Researcher: The target is the Fe-S cluster assembly iron-binding protein IscA from Pseudonocardiaceae, and the binder is a nanobody.

Target sequence: MLALTETAAEAISNILETNEMPEGSGLRIAATPNMAEEGLELSVAPNPAADDTVLEGGGAVIFLEPMAASALDDKVLDVERIPENESDGSGDEYRFAITPQSELQG

Starting design: QLQLVESGGGLVQAGGSLRLSCTASGSTNSMGWFRQGPGKEREFVAVILSSDGITYYVDSVKGRFTISRDNAKNTLYLQMNSLKSEDTAVYYCAATRGYYSYRQYWGKGTRVTVSS

Predicted starting complex, target first:
Amino acid sequence: MLALTETAAEAISNILETNEMPEGSGLRIAATPNMAEEGLELSVAPNPAADDTVLEGGGAVIFLEPMAASALDDKVLDVERIPENESDGSGDEYRFAITPQSELQG
Amino acid sequence: QLQLVESGGGLVQAGGSLRLSCTASGSTNSMGWFRQGPGKEREFVAVILSSDGITYYVDSVKGRFTISRDNAKNTLYLQMNSLKSEDTAVYYCAATRGYYSYRQYWGKGTRVTVSS
């Protein structure tokens, strides 16, 4: 099962709060057709798709597409917020990092 | 930088139809539409995901609005049918870009006015 750092949970909660989406929305993580080169696509969705796995924790709501759920099963999701220059019309960038769980020590 | 340019807004009578377009200056992950009515906060309308093509709609537009995209043209569409006065708003194109990252870009908007 995917684990979230406190920083990741806080970041996802902020994304959901500021994205102007309706209550019940979550960050959707989906496999791309070429995961080895492009990785995982992140977007905000107002509800999970029929086969999505729903994770909640620390104020974060995540919807995992089935292939993404399998790929992330033994992983930790962390997030770094990168403040942006607001003059270009974009918001902050959130960069996600995925690492194996340190299950033997922690 | 990613630029989003909307078009297709205008004045239309209730019950009528409009089609909005949004052209992106480069590749995008997901694209969607938001709207801001007079005196209201901007609200979600619809989104289409690039990886699996899943679409989502706010309940108030389900069955009336259809989101689609042409990836070869980097263009997003919103077909709006059976328009109501409540649909009057500035419609904004939105897009996300990057993998293992999240950042949302906005267009400048196109105005839709639905008269009775």

Numbering each chain sequentially, without an antibody scheme, how does the design sit?

Modeller: Binder Tyr100 and Tyr102 pair their backbones with target strands, while binder Ser50 and Ser51 hydrogen-bond to target Glu41. Binder Asp52 forms a salt bridge with target Arg28, and binder Phe34 and Phe44 rest against target Met21. All structures and binding effects here are computed, and none has been tested experimentally.

Researcher: The first trial swaps binder Tyr56→Arg. What happens?

Modeller: The tyrosine lies against target Ala45, Pro46 and Asn47. With arginine, predicted binding is about the same, so the starting design stays. Arginine touches target Pro46 and Ala49 and hydrogen-bonds to Asn47 and the Pro48 backbone, perhaps making up for the lost ring.

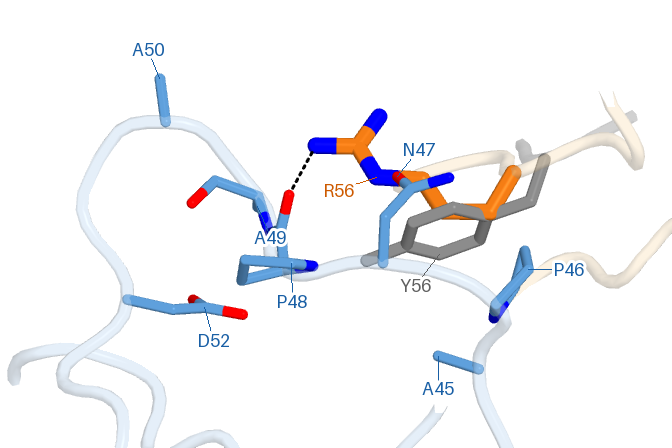
Tyr56→Arg near target Pro46, Asn47 and Ala49, with the old side chain gray, the new one orange and target residues blue. The close-ups each come from a single predicted structure, whose polar contacts are dashed; the text follows the consensus of the predictions, so the two can differ.

Researcher: What about binder Tyr102→Phe?

Modeller: Tyr102 contacts target Ile15, Ser43 and Val44, hydrogen-bonds to Asn19 and pairs backbones with Tyr94. The modelled interface improves, and the swap is kept. Phenylalanine loses the Asn19 bond, retains the rest and adds target Leu42. This largely nonpolar patch probably suits a ring with no hydroxyl to bury.

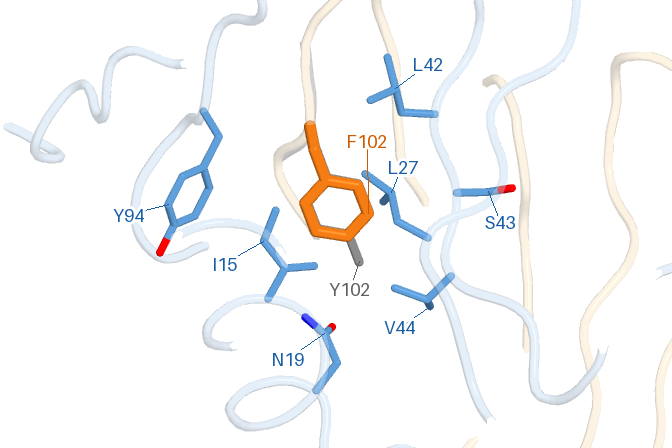
Tyr102→Phe among target Ile15, Asn19, Leu42 and Val44.

Researcher: And binder Tyr99→Gly?

Modeller: In the best design so far, this ring meets target Thr32, Glu38, Leu40 and Glu41. Removing it is predicted to boost binding, so glycine carries forward. Its backbone hydrogen-bonds to those of target Glu38 and Leu40, perhaps because glycine lets the loop bend closer. Binder Ser30 and Ser50 also gain bonds to target Glu41, although binder Arg42 loses its salt bridge to target Glu20.

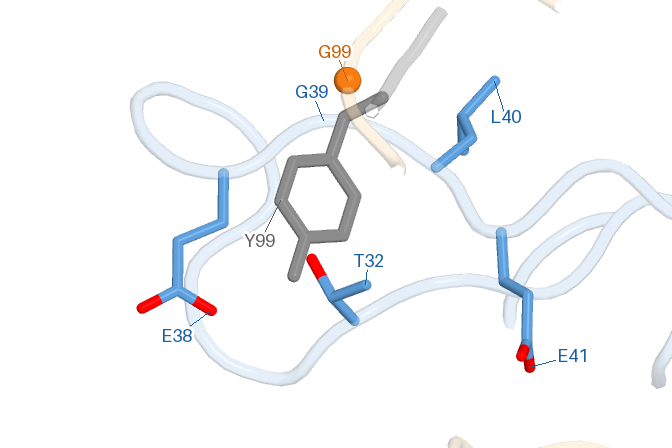
Tyr99→Gly beside target Glu38, Leu40 and Glu41.

Researcher: How do binder Gly98→Asp and Ser101→Tyr fare together?

Modeller: Gly98 only grazes target Leu40, while Ser101 hydrogen-bonds to target Glu93. The pair underperforms badly in silico and is dropped. Asp98 finds no stable partner, and Tyr101 exchanges the Glu93 bond for contacts with target Ile82 and Arg95. An unpaired charge, lost flexibility or added bulk could be responsible, but neither swap can be singled out.

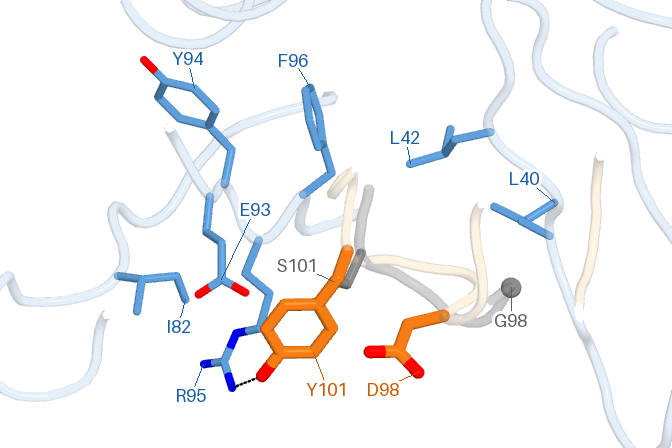
Gly98→Asp and Ser101→Tyr with target Leu40, Ile82, Glu93 and Arg95.

Researcher: What does binder Gly99→Val do?

Modeller: Glycine holds the backbones of target Glu38 and Leu40. The modelled interface deteriorates with valine, so glycine stays. Valine touches target Gly39 but loses both bonds, and binder Ser30 lets go of target Glu41 and Ser43. Branching so near the backbone may obstruct the loop's close approach.

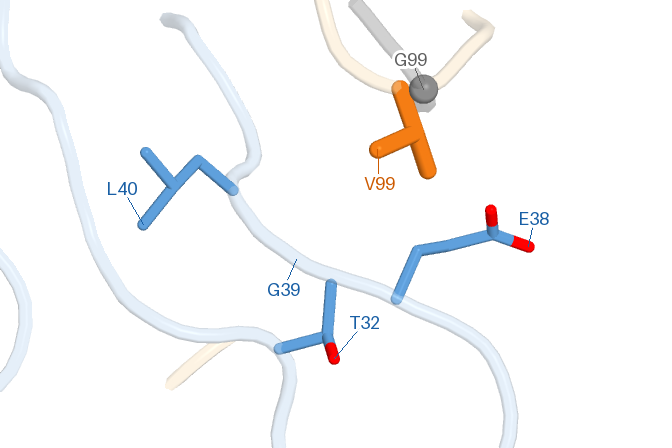
Gly99→Val near target Glu38, Gly39 and Leu40.

Researcher: And binder Ser101→Gly?

Modeller: Serine makes the hydrogen bond to target Glu93. This swap is expected to hurt and is set aside. Glycine merely brushes target Leu42, Tyr94 and Arg95. The likely cost is having no side chain against Glu93, or a looser backbone.

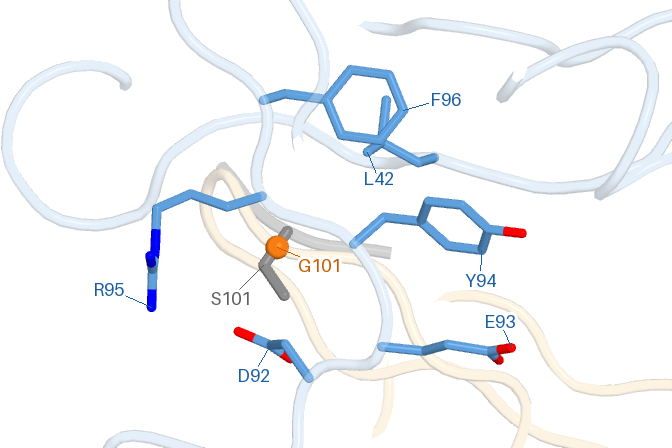
Ser101→Gly with target Glu93, Tyr94 and Arg95.

Researcher: What comes of binder Ser50→Asn?

Modeller: Ser50 bonds to target Glu41 through both backbone and side chain. The variant performs comparably in silico and is not kept. Asparagine retains only the backbone bond, suggesting that the hydroxyl is dispensable.

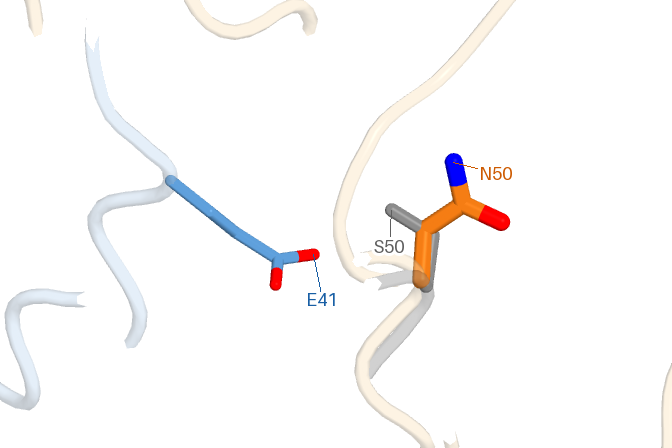
Ser50→Asn beside target Glu41.

Researcher: And Ser50→Asp at that same binder position?

Modeller: Again the swap replaces a serine bonded to target Glu41. Predicted binding hardly moves, and serine remains. Aspartate also preserves the backbone bond, which may be why a negative charge is tolerated near a glutamate.

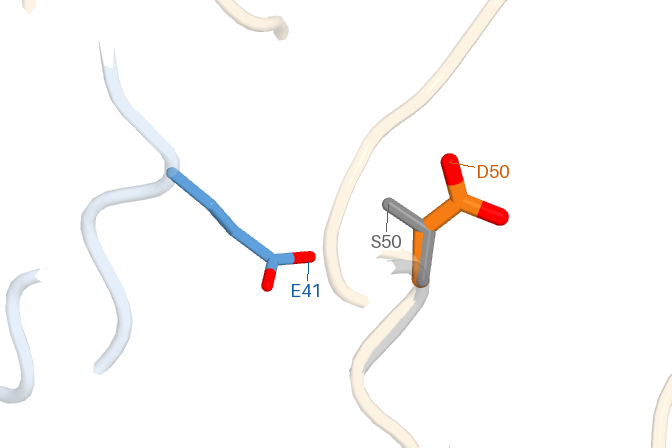
Ser50→Asp beside target Glu41.

Researcher: How about binder Arg103→Tyr?

Modeller: Arginine hydrogen-bonds to target Ser90 and the Gly91 backbone, and leans on Glu93. The swap is predicted to diminish binding sharply and is dropped. The variant cannot be placed reliably on the target, so contacts cannot explain the loss.

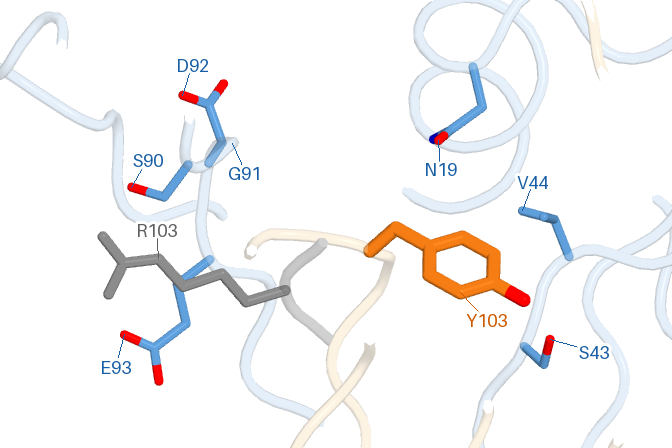
Arg103→Tyr, superimposed on the earlier design's pose, near target Ser90, Gly91 and Glu93.

Researcher: What if binder Ser51→Ala is combined with Gly99→Tyr?

Modeller: Ser51 touches and hydrogen-bonds to target Glu41, while Gly99 pairs with target Glu38 and Leu40. The modelled interface holds level, and neither swap is adopted. Alanine keeps just the backbone bond, and tyrosine regains its earlier packing at the expense of glycine's bonds. Given the earlier preference for glycine, tyrosine's effect may depend on its surroundings; the contacts do not settle why.

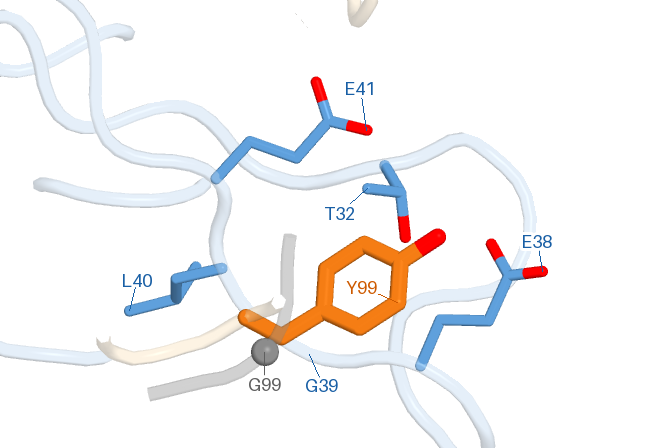
Gly99→Tyr among target Thr32, Glu38, Leu40 and Glu41.

Researcher: What happens with binder Ile54→Glu?

Modeller: Isoleucine sits just within reach of target Arg28 and Ala49. The swap is expected neither to help nor to hurt, so isoleucine stays. Glutamate is similarly peripheral and forms no salt bridge with Arg28, which probably leaves its charge little to contribute.

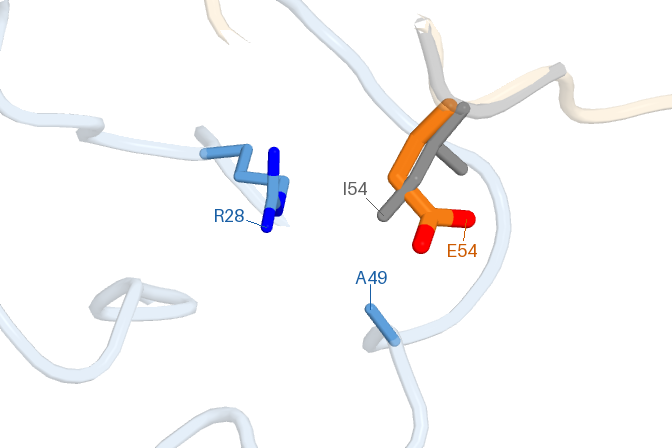
Ile54→Glu near target Arg28 and Ala49.

Researcher: And binder Leu49→Ser together with Tyr56→Phe?

Modeller: Leu49 rests on target Arg28, and Tyr56 on target Ala45, Pro46 and Asn47. The pair outperforms the best design so far in silico, and both carry forward. Ser49 hydrogen-bonds to target Glu41, while Phe56 keeps the ring's contacts and adds target Arg28 and Ala49. Plausibly, the serine gives the carboxylate another partner as the ring takes over leucine's packing, but their separate contributions are unknown.

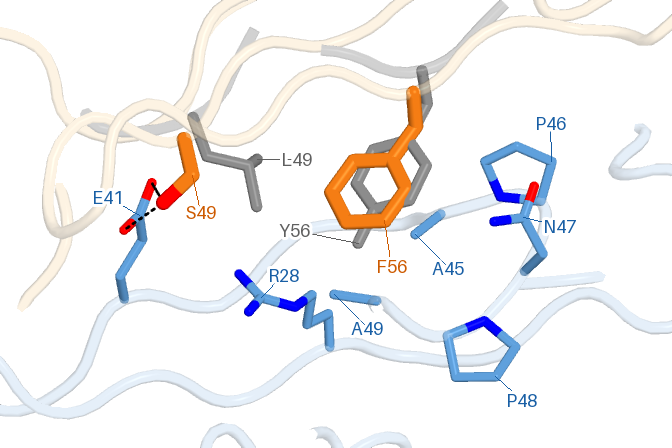
Leu49→Ser and Tyr56→Phe with target Arg28, Glu41, Pro46 and Ala49.

Researcher: How does binder Arg103→Leu compare?

Modeller: Arginine now lies against target Ser90 and Glu93. Leucine roughly matches it in silico and is not adopted. It still touches Glu93, and binder Ser51 and Thr96 gain bonds to the target backbone. A positive charge seems unnecessary here.

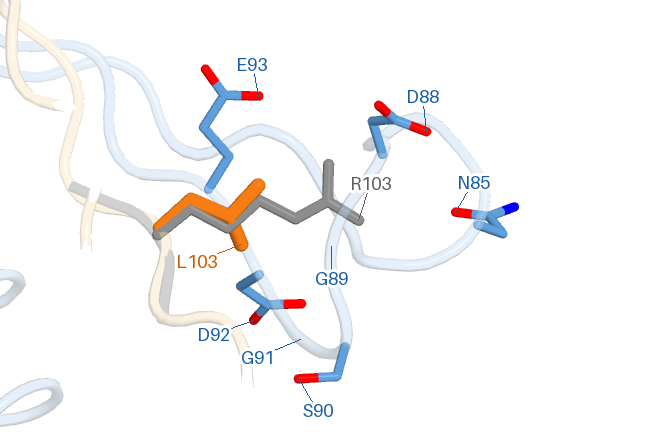
Arg103→Leu near target Asp88, Ser90 and Glu93.

Researcher: What about binder Ser51→Tyr?

Modeller: The serine's backbone and hydroxyl both bond to target Glu41. Little change in binding is predicted, so serine remains. Tyrosine spreads across target Ala30, Ala31, Thr32, Leu40 and Glu41 and bonds to the Glu38 and Gly39 backbones. Those gains may be offset by losing the Glu41 bonds and bringing binder Asp52 near the like-charged target Glu65.

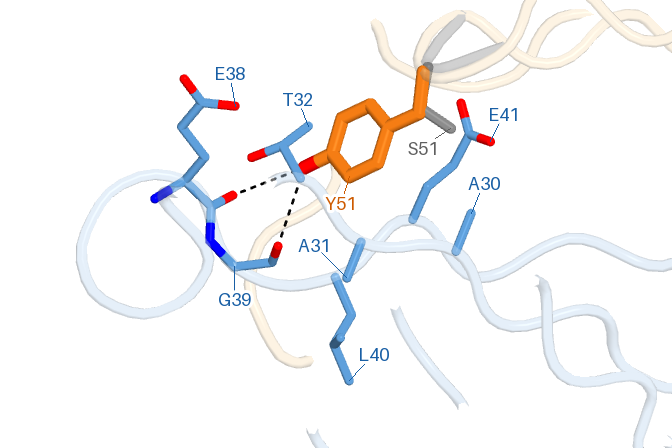
Ser51→Tyr among target Ala31, Thr32, Glu38 and Glu41.

Researcher: What do binder Phe102→Trp and Arg103→Tyr do together?

Modeller: Phe102 nestles among target Ile15, Leu27, Leu42, Ser43, Val44 and Tyr94, and Arg103 touches target Ser90 and Glu93. The modelled interface is about as good as before, and neither swap is kept. Tryptophan reproduces phenylalanine's contacts, while Tyr103 touches target Glu93 and hydrogen-bonds to Asp88 and Ser90. Tyr103 fared much worse earlier, but binder positions 49 and 56 have also changed since then, so tryptophan cannot be credited with a rescue.

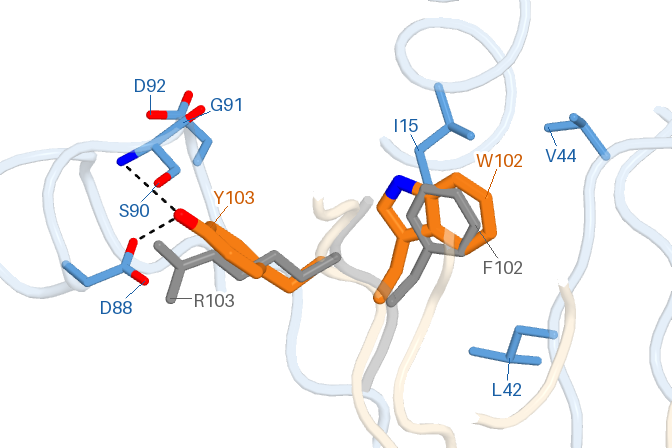
Phe102→Trp and Arg103→Tyr with target Ile15, Leu42, Asp88 and Ser90.

Researcher: And binder Ser101→Val?

Modeller: Serine both touches and hydrogen-bonds to target Glu93. Valine is expected to make little difference, and serine stays. The bond disappears but the packing survives, suggesting that a side chain matters more here than a hydroxyl.

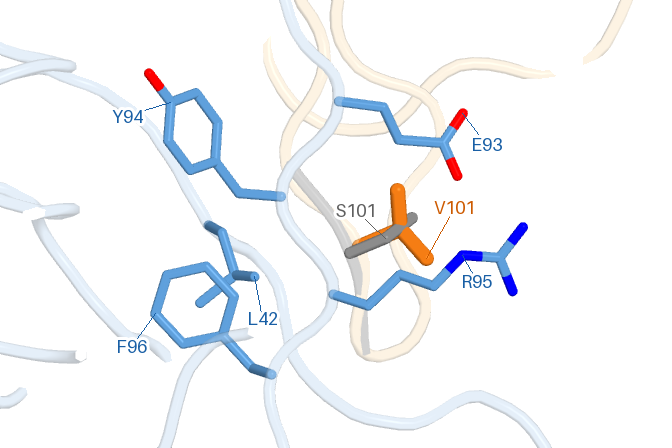
Ser101→Val beside target Glu93, Tyr94 and Arg95.

Researcher: How does binder Ser101→Ile fare?

Modeller: The serine has those same contacts with target Glu93. Predicted binding is again similar, so the swap is not kept. Isoleucine rests on Glu93 as valine does, consistent with a need for contact that glycine cannot supply.

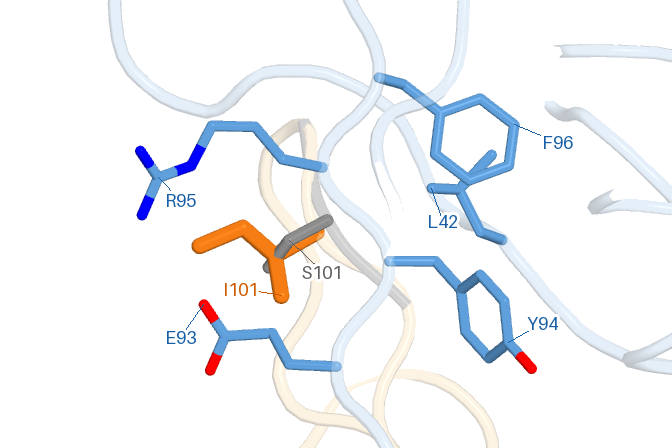
Ser101→Ile beside target Glu93, Tyr94 and Arg95.

Researcher: Which design is best overall?

Modeller: The binder carrying Leu49→Ser, Tyr56→Phe, Tyr99→Gly and Tyr102→Phe. It far outperforms the start in silico, and its interface is predicted with confidence.

Final design: QLQLVESGGGLVQAGGSLRLSCTASGSTNSMGWFRQGPGKEREFVAVISSSDGITFYVDSVKGRFTISRDNAKNTLYLQMNSLKSEDTAVYYCAATRGGYSFRQYWGKGTRVTVSS

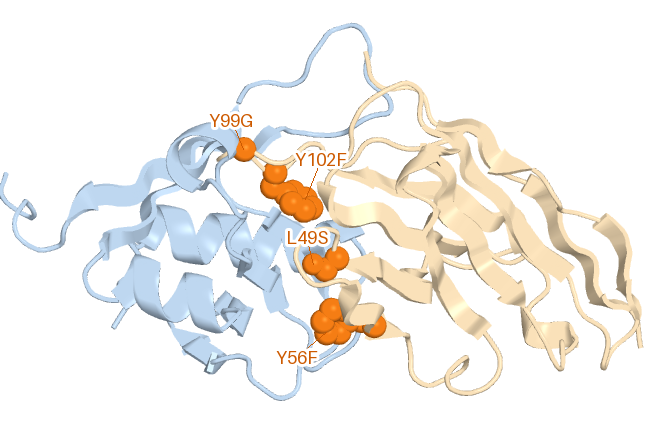
The final complex, with the target pale blue, the binder pale orange and side chains that differ from the start as orange spheres.

Researcher: What does this target want from a binder?

Modeller: The predictions favor a loop that pairs closely with the target's backbone. That means glycine at binder position 99, a side chain at 101 that reaches target Glu93, such as serine, valine or isoleucine, and phenylalanine at 102 for the nonpolar patch around target Ile15, Leu42 and Val44. Binder Tyr100 joins this pairing, though no trial varies it.

They also favor surrounding target Glu41 with hydrogen bonds from binder positions 30, 49, 50 and 51. Much of that comes from backbone, and position 50 accepts asparagine or aspartate. Binder Ser49 and Phe56 are favored as a pair, with the ring covering target Arg28 and the stretch around Pro46, while binder Asp52 supplies Arg28's countercharge.

On the binder, the predictions argue against valine at 99, glycine at 101, and Asp98 combined with Tyr101. Position 103 accepts arginine or leucine, whereas tyrosine is risky and appears to depend on context. Extra bulk brings no predicted gain at 51, and throughout the interface a close backbone fit with well-placed nonpolar rings seems to matter more than larger side chains.